Engineer: What surface does the binder cover on this carbonic anhydrase from Eurotiomycetes?

Analyst: A stretch of helix and loop near the N-terminus, plus a neighbouring loop. All structures and outcomes here are predictions, with no measured affinity behind them.

Engineer: The target sequence is MPSRDTIAKFLANNEKYASTFPGTFTMEQMRPAMRSKDAEPTIVLTCVDPRCVPEAFFGPDMQAAVYRNAGGRVTEDVVRSINVLRALVNMGTVLVVHHTDCGVTHVTDEEIREYAISKNPAAAEIVNKIDFNLWREEHLVESVKEDVRKLRAEKSLDGIEVFGFTLDTQTAVVTEVDV

The starting binder, a 94-residue minibinder, is ETVEEILNEAIEYYKLMKEGKLDDKEAYIEMRRKYRKLLRAHSKFLKETKGDEDKEDLKVKVFNNIFKFNVFLRQFVPEKEEEGIDMTVSPSDD

Predicted starting complex, target first:
């Protein structure tokens, strides 16, 4: 089965990785440092796209949590996740990063809904209610502004700092968006 | 041996590695040993000083270096292993 072949390859890669793994710290060790007065705990919200890798474009020493979803969009679960991290480690900064040639610019709401319904007609009640938060390529900057403003206006996250960026996938240049 | 003494030894060794003065696979294994020793010392220090606000700056300082060493060691990509040098990690010390 192709899926089992993929899994076997990934597990073989993991065996190699784990054999020289140096060990790591615990949450109990990290939490006091993240909650200290001089810390600025940060989360990067970006796309699932394999070209979009925060540990690469912000560096392997990036001291930030990473949340990835389709399009790097502010959804209900993003708000849920940030609330958990605020309580856990005083998470106070969100960096929203959207990128050029994003997969969400290559599909429409109708295509997504029709695909799901073609697999199971009962999906209609679900997918017709989902907001997919798609944008067109020419609205990349506006997609960032929309998400930054949405987080800044979120009452459960009052006081959180939010910043927006674009990533050019052809050059790897990150550019801050003035919001 | 205090957590601060253990930290200082790890910092000095890390510094030599970053400067290129220690760059072989044996240096990686030794840095990893110092790092793991520091992990255990920090864990013990946290337990012994629970609720002691006077120790908070040191708890944070040690962790920030642990984070830095973790990033450094995870970036180490072993080339083809030379015979007689074991890169394999035991669950226990050394």
């Amino acid at each position: 089965m192709p899926s089992r072949d993929t899994i076997a390859k990934f597990l073989a890669n993991n065996e190699k990785y784990a054999s020289t793994f140096p060990g790591t710290f615990t949450m109990e060790q990290m939490r006091p440092a993240m909650r200290s007065k001089d810390a600025e705990p940060t989360i990067v919200l970006t796309c699932v796209d394999p070209r979009c890798v925060p540990e690469a474009f912000f560096g392997p020493d990036m001291q930030a949590a990473v949340y990835r979803n389709a399009g790097g969009r502010v959804t209900e679960d993003v708000v849920r996740s940030i609330n958990v991290l605020r309580a856990l480690v005083n998470m106070g900064t969100v960096l929203v990063v959207h990128h050029t040639d994003c997969g969400v610019t290559h599909v429409t709401d109708e295509e997504i809904r029709e695909y799901a319904i073609s697999k199971n007609p009962a999906a209609a009640e679900i997918v017709n209610k989902i907001d997919f938060n798609l944008w067109r390529e020419e609205h990349l900057v506006e997609s960032v502004k929309e998400d930054v403003r949405k987080l800044r206006a979120e009452k459960s996250l009052d006081g959180i700092e939010v910043f927006g960026f674009t990533l050019d996938t052809q050059t790897a240049v990150v550019t801050e968006v003035d919001v | 041996e205090t957590v601060e003494e253990i930290l200082n030894e790890a910092i000095e060794y890390y510094k030599l590695m970053k400067e290129g003065k220690l760059d072989d696979k044996e240096a990686y294994i030794e840095m990893r040993r110092k790092y793991r020793k520091l992990l255990r010392a920090h864990s013990k220090f946290l337990k012994e000083t629970k609720g002691d606000e006077d120790k908070e700056d040191l708890k944070v300082k040690v962790f920030n270096n642990i984070f830095k060493f973790n990033v450094f060691l995870r970036q180490f990509v072993p080339e083809k292993e030379e015979e007689g040098i074991d890169m394999t990690v035991s669950p226990s010390d050394d």

How do they meet?

Analyst: Binder helix 2 runs along target T20 to Q29. Helix 3 also covers target P22 and F25, and reaches A33 and the P60 to Q63 loop. Each step is compared with the incumbent, the best design so far.

Engineer: We begin with binder replacement A10S.

Analyst: It ranks about the same, so the starting design stays. Neither side chain at this helix 1 position keeps contact with the target.

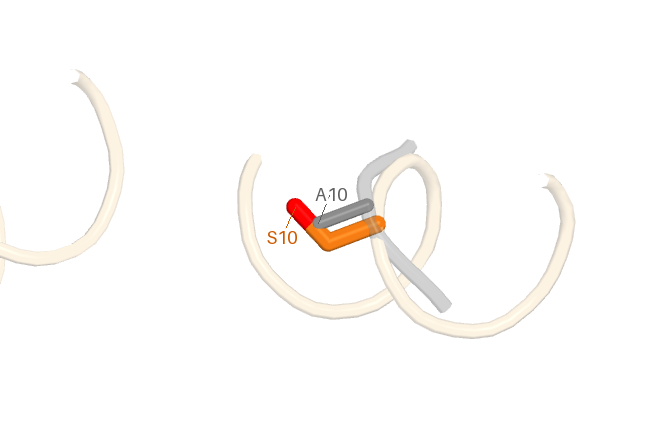
A10S, with no target residue near enough to draw; close-ups show old side chains in gray, new ones in orange and target residues in blue. Here and below, any dashes link polar atoms that lie close in one sampled model; some don't hold up in repeat predictions, and the text doesn't count them.

Engineer: What about F67I+V71I, in helix 3?

Analyst: Computed binding goes down, and the pair is dropped. F67 lies against target F25, D61, M62 and Q63, while isoleucine reaches only F25 and Q63. Position 71 keeps target D61 but loses P60. Although binder V60 gains target S36, thinner coverage of the loop probably costs more. Neither replacement can be blamed separately.

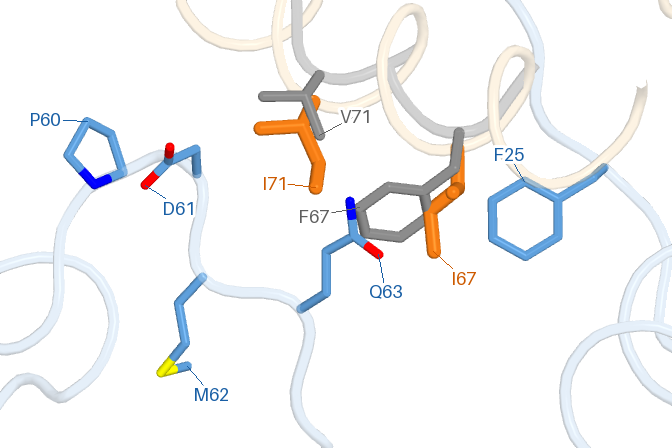
F67I+V71I with target F25 and P60 to Q63.

Engineer: And S43D, in helix 2?

Analyst: Predicted binding holds level, so it is not kept. Serine and aspartate both merely graze target Q29.

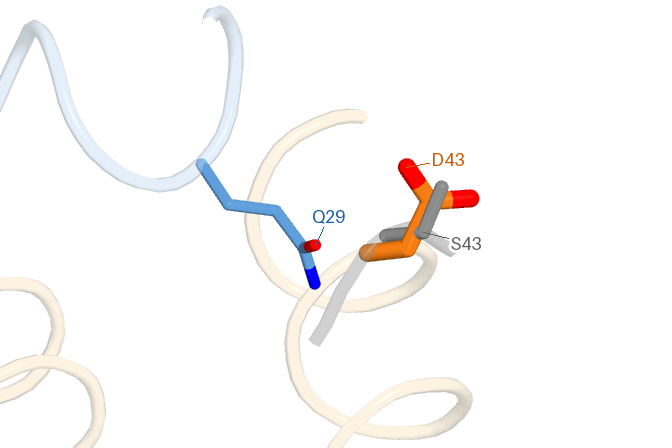
S43D beside target Q29.

Engineer: How does R32H+H42L fare?

Analyst: It ranks far worse and is discarded. In helix 2, R32 rests on target P22 and H42 on target Q29. The variant has no reliable pose, so its contacts cannot be read. Shortening the arginine or removing the polar ring could each matter.

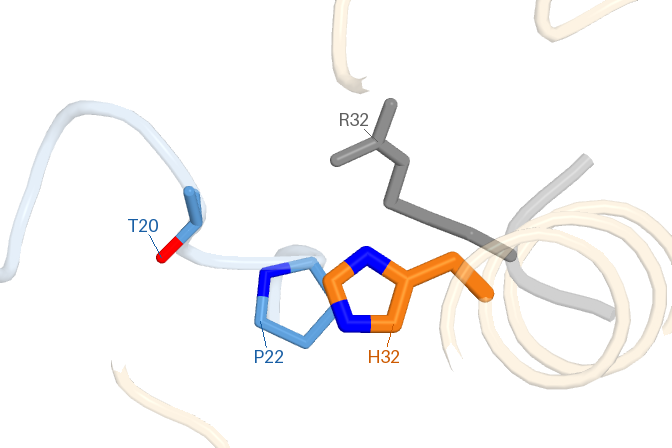
R32H with target T20 and P22.

Engineer: What does I66L do?

Analyst: The ranking hardly moves, and isoleucine stays. In helix 3 it touches target F25, whereas leucine just brushes Q29. That F25 contact seems dispensable, perhaps because other binder residues also cover the ring.

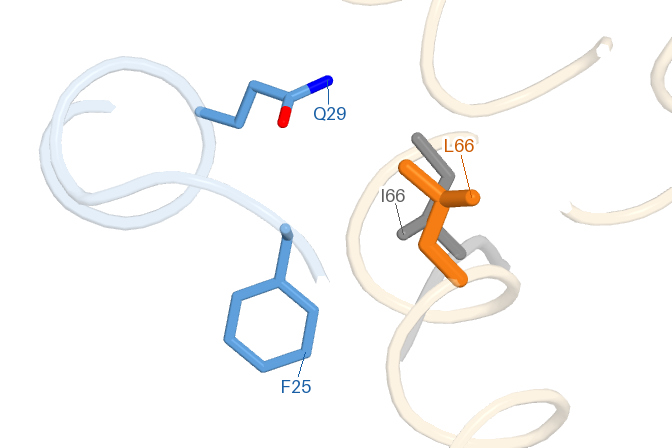
I66L with target F25 and Q29.

Engineer: And F67Y?

Analyst: Computed binding is essentially unchanged, so phenylalanine remains. Tyrosine keeps target F25 and Q63, and trades packing against D61 and M62 for a hydrogen bond to the M62 backbone. Either aromatic ring appears to suit the site.

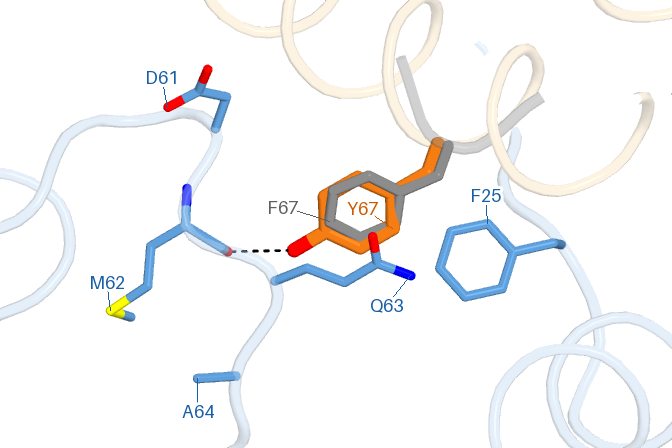
F67Y with target F25 and D61 to A64.

Engineer: What happens with E79K?

Analyst: It is predicted to bind more tightly and becomes the incumbent. Neither residue at this helix 3 position has a lasting target contact, but binder R32 gains a hydrogen bond to the target T20 backbone. The charge reversal may act indirectly; the contacts don't show how.

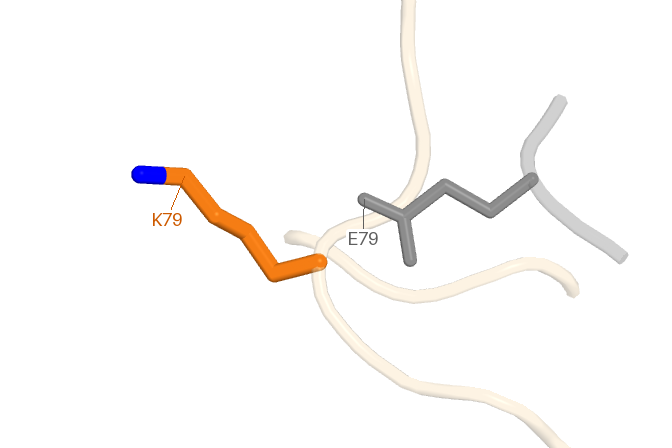
E79K, with the old binder laid onto the new pose and no target residue within drawing range.

Engineer: From there, S43T?

Analyst: This ranks worse, so serine stays. Threonine forms a hydrogen bond to target Q29, which serine only skims. However, binder H42 loses its own bond to Q29, and R32 loses its bond to the target T20 backbone. The branched side chain may gain its contact by unsettling others.

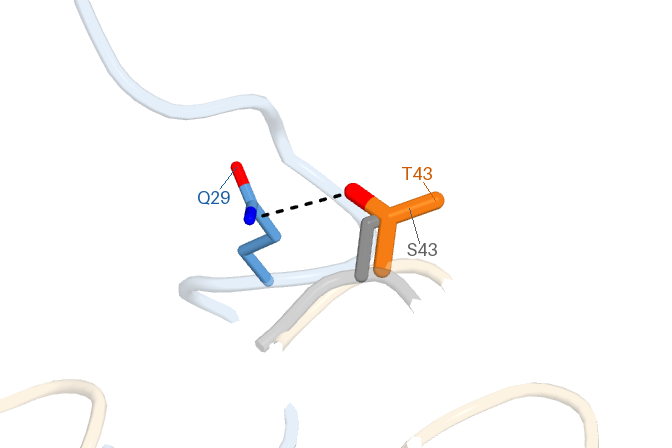
S43T beside target Q29.

Engineer: What about I66L with K79 present?

Analyst: There is no real change in rank, and it is left out. Contact with target F25 again gives way to a faint touch on Q29.

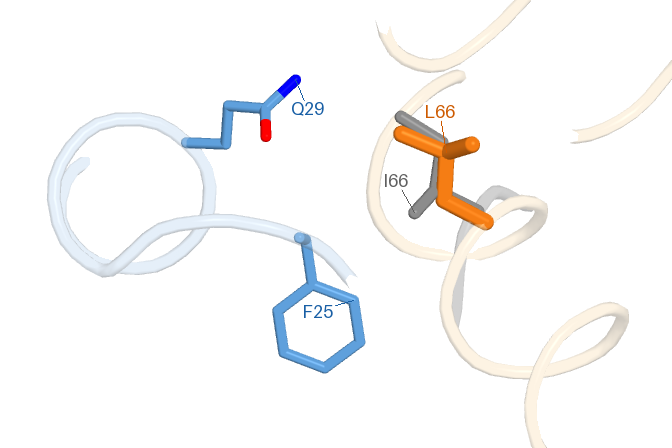
I66L near target F25 and Q29.

Engineer: And Q75T, in helix 3?

Analyst: Computed binding stays level, and the incumbent stands. Glutamine leans on target P60, which the shorter threonine scarcely reaches, so this contact probably adds little.

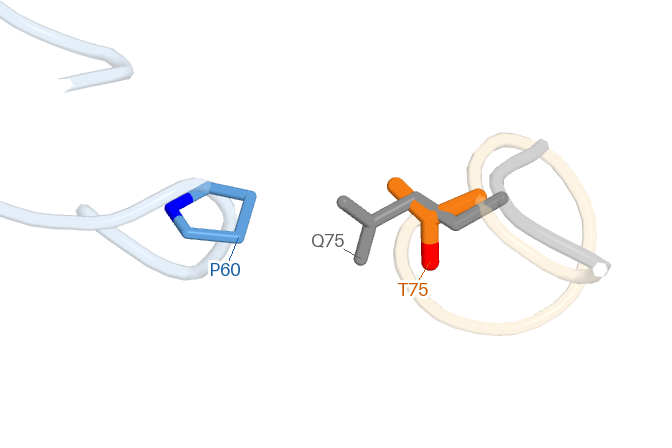
Q75T beside target P60.

Engineer: How about S43D+E81M?

Analyst: Computed binding goes up, and both join K79 in the incumbent. D43 sits near target E28, a like charge that would normally repel. Position 81, in helix 3, has no stable target contact before or after. Binder Y28 gains packing against target T20, and N70 gains packing against F25 and a hydrogen bond to T24. Meanwhile, binder R32 loses its T20 bond, and T88 and V89 leave target S19. S43D alone was neutral earlier, which hints at M81, but that was a different background and the credit remains uncertain.

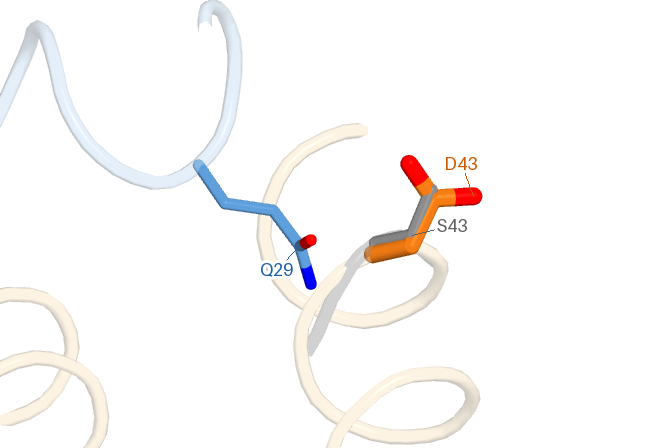
S43D beside target Q29.

Engineer: What comes of V60A+F63S, in helix 3?

Analyst: The design is predicted to bind much more weakly, and the pair is dropped. F63 spans target F25, Q29, M30 and A33; serine keeps A33 and hydrogen-bonds to the Q29 backbone. Position 60 shifts from target A33 to P32. Binder K59 and F67 pick up contacts, but Y35 and H42 lose hydrogen bonds. Removing so much hydrophobic bulk is the likely cause, though the replacements are not separated.

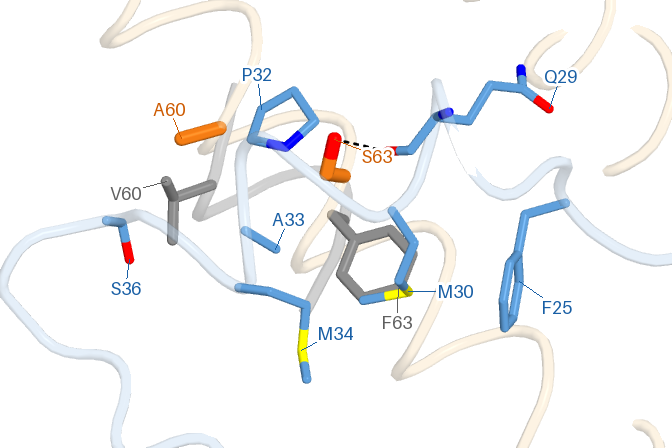
V60A+F63S with target F25, Q29, M30, P32, A33, M34 and S36.

Engineer: And L46W, in helix 2?

Analyst: It ranks far worse, so leucine stays. L46 fits against target Q29, while the tryptophan variant has no dependable pose. The large ring may not fit there, but that is only an inference.

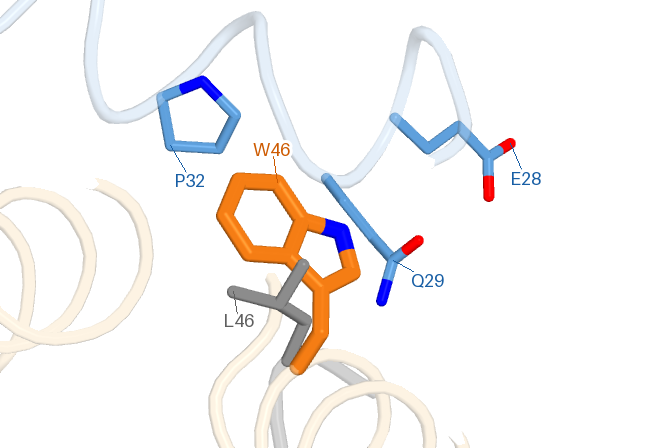
L46W laid onto the earlier design's pose, with target E28, Q29 and P32.

Engineer: What does R36Y give?

Analyst: Computed binding falls sharply, and arginine is retained. From helix 2, R36 hydrogen-bonds to the backbone of target F21 and P22. Tyrosine bonds only to P22 and lies against it, while binder Y35 loses its packing with P22 and G23, and Y28 with T20. A long, flexible hydrogen-bond donor seems to suit this loop better.

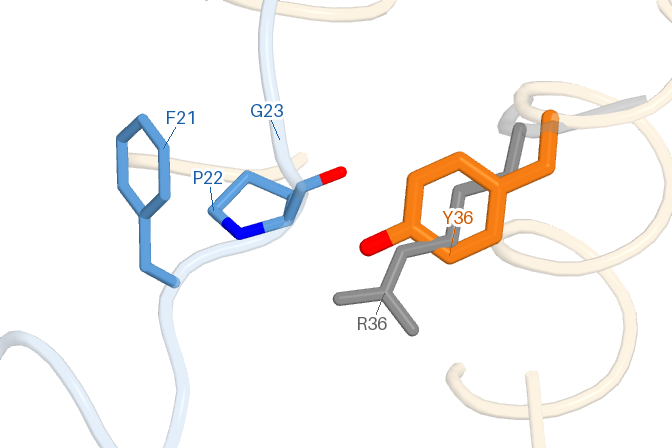
R36Y with target F21, P22 and G23.

Engineer: And P78A?

Analyst: This ranks better and is carried forward. Position 78, in helix 3, has no persistent target contact either way. Binder M81 now meets target T20, and V89 regains a backbone hydrogen bond with S19. In exchange, Y28 loses packing with target T20, R36 its bond to F21, and F67 its contact with M62. Alanine suits helices better than proline and may let this end settle against the target.

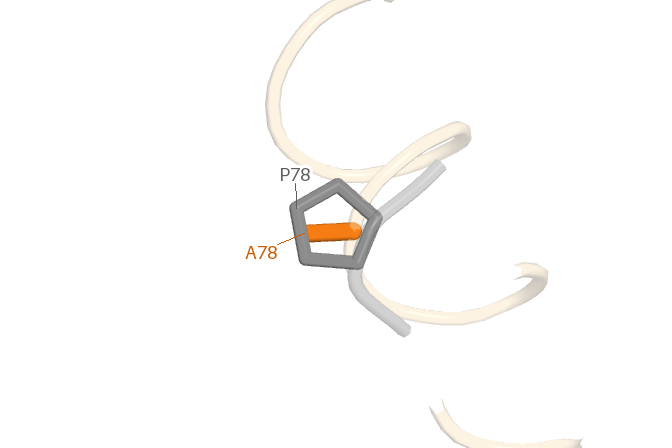
P78A, with no target residue close enough to appear.

Engineer: What about R36M+L73D?

Analyst: Predicted binding is much weaker, so the incumbent holds. Methionine touches target P22 but cannot reproduce arginine's hydrogen bond to its backbone. In helix 3, aspartate puts a charge against that nonpolar proline, where leucine sat. Binder Y35 and N70 lose interactions with target G23, and R74 moves from P22 to Y17. Gains at R32 and F67 apparently don't compensate, and either replacement could be responsible.

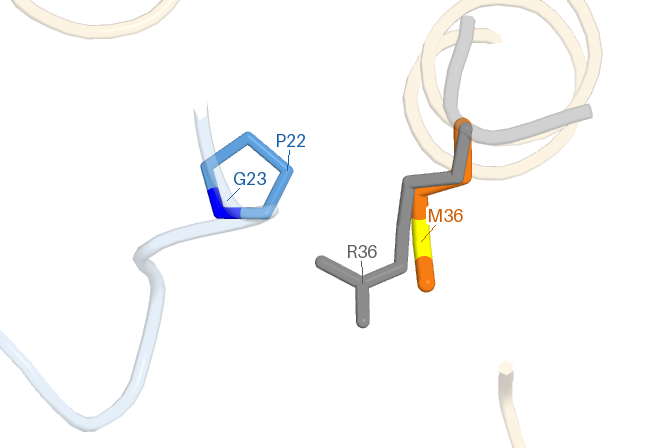
R36M with target P22 and G23.

Engineer: And I66L on this incumbent?

Analyst: It ranks about level and is not adopted. Leucine again leaves target F25 for a glancing contact with Q29, and binder Y35 loses its bond to the G23 backbone without evident cost.

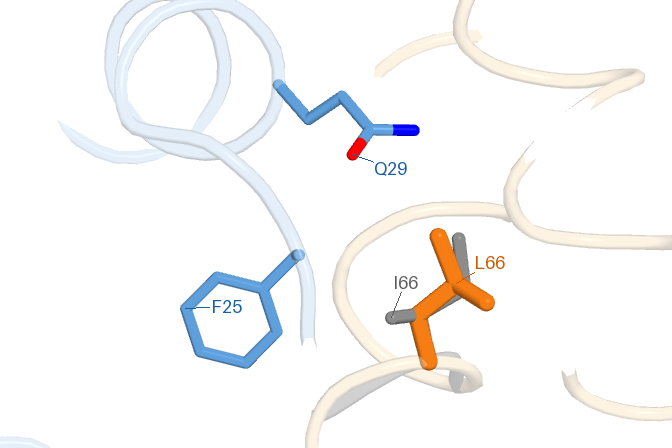
I66L alongside target F25 and Q29.

Engineer: What does I85E do?

Analyst: Computed binding is much the same, so isoleucine stays. Neither residue at this loop position holds a target contact.

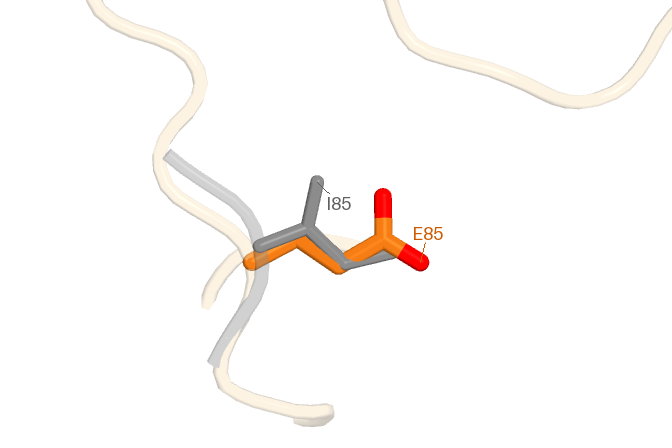
I85E, with no target residue near enough to show.

Engineer: Which design is best overall?

Analyst: The one carrying S43D+P78A+E79K+E81M, which ranks far better than the start and has a confidently predicted interface. Its sequence is ETVEEILNEAIEYYKLMKEGKLDDKEAYIEMRRKYRKLLRAHDKFLKETKGDEDKEDLKVKVFNNIFKFNVFLRQFVAKKMEEGIDMTVSPSDD

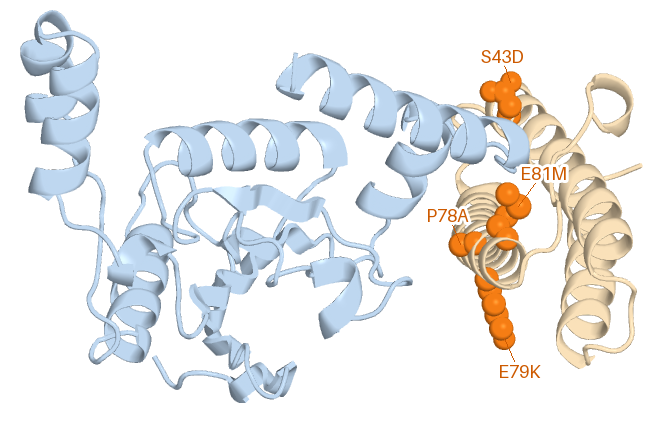
The final complex, with the target in pale blue, the binder in pale orange and side chains that differ from the start as orange spheres.

Engineer: So what does this target want from a binder?

Analyst: The predictions favor hydrogen-bond donors along the backbone of target T20 to G23, supplied by binder Y28, R32, Y35, R36 and N70, with nonpolar L73 against P22. Around target F25, Q29, M30 and A33, they favor hydrophobic cover from binder L39, V60, F63 and an aromatic residue at 67. Target Q29 also pairs with polar H42 and medium-sized L46, while binder V71 covers target P60 and D61. In the final model, binder D57 also forms a salt bridge with target K37.

The predicted gains come with replacements that make little direct contact, especially at the end of helix 3, where A78 and K79 each help. The tested replacements at 10, 66, 75 and 85 make little difference. The predictions argue against tryptophan at 46, tyrosine at 36 and threonine at 43. As pairs, they also disfavor shrinking 60 and 63, isoleucines at 67 and 71, R32H+H42L, and losing R36 while placing a charge against target P22.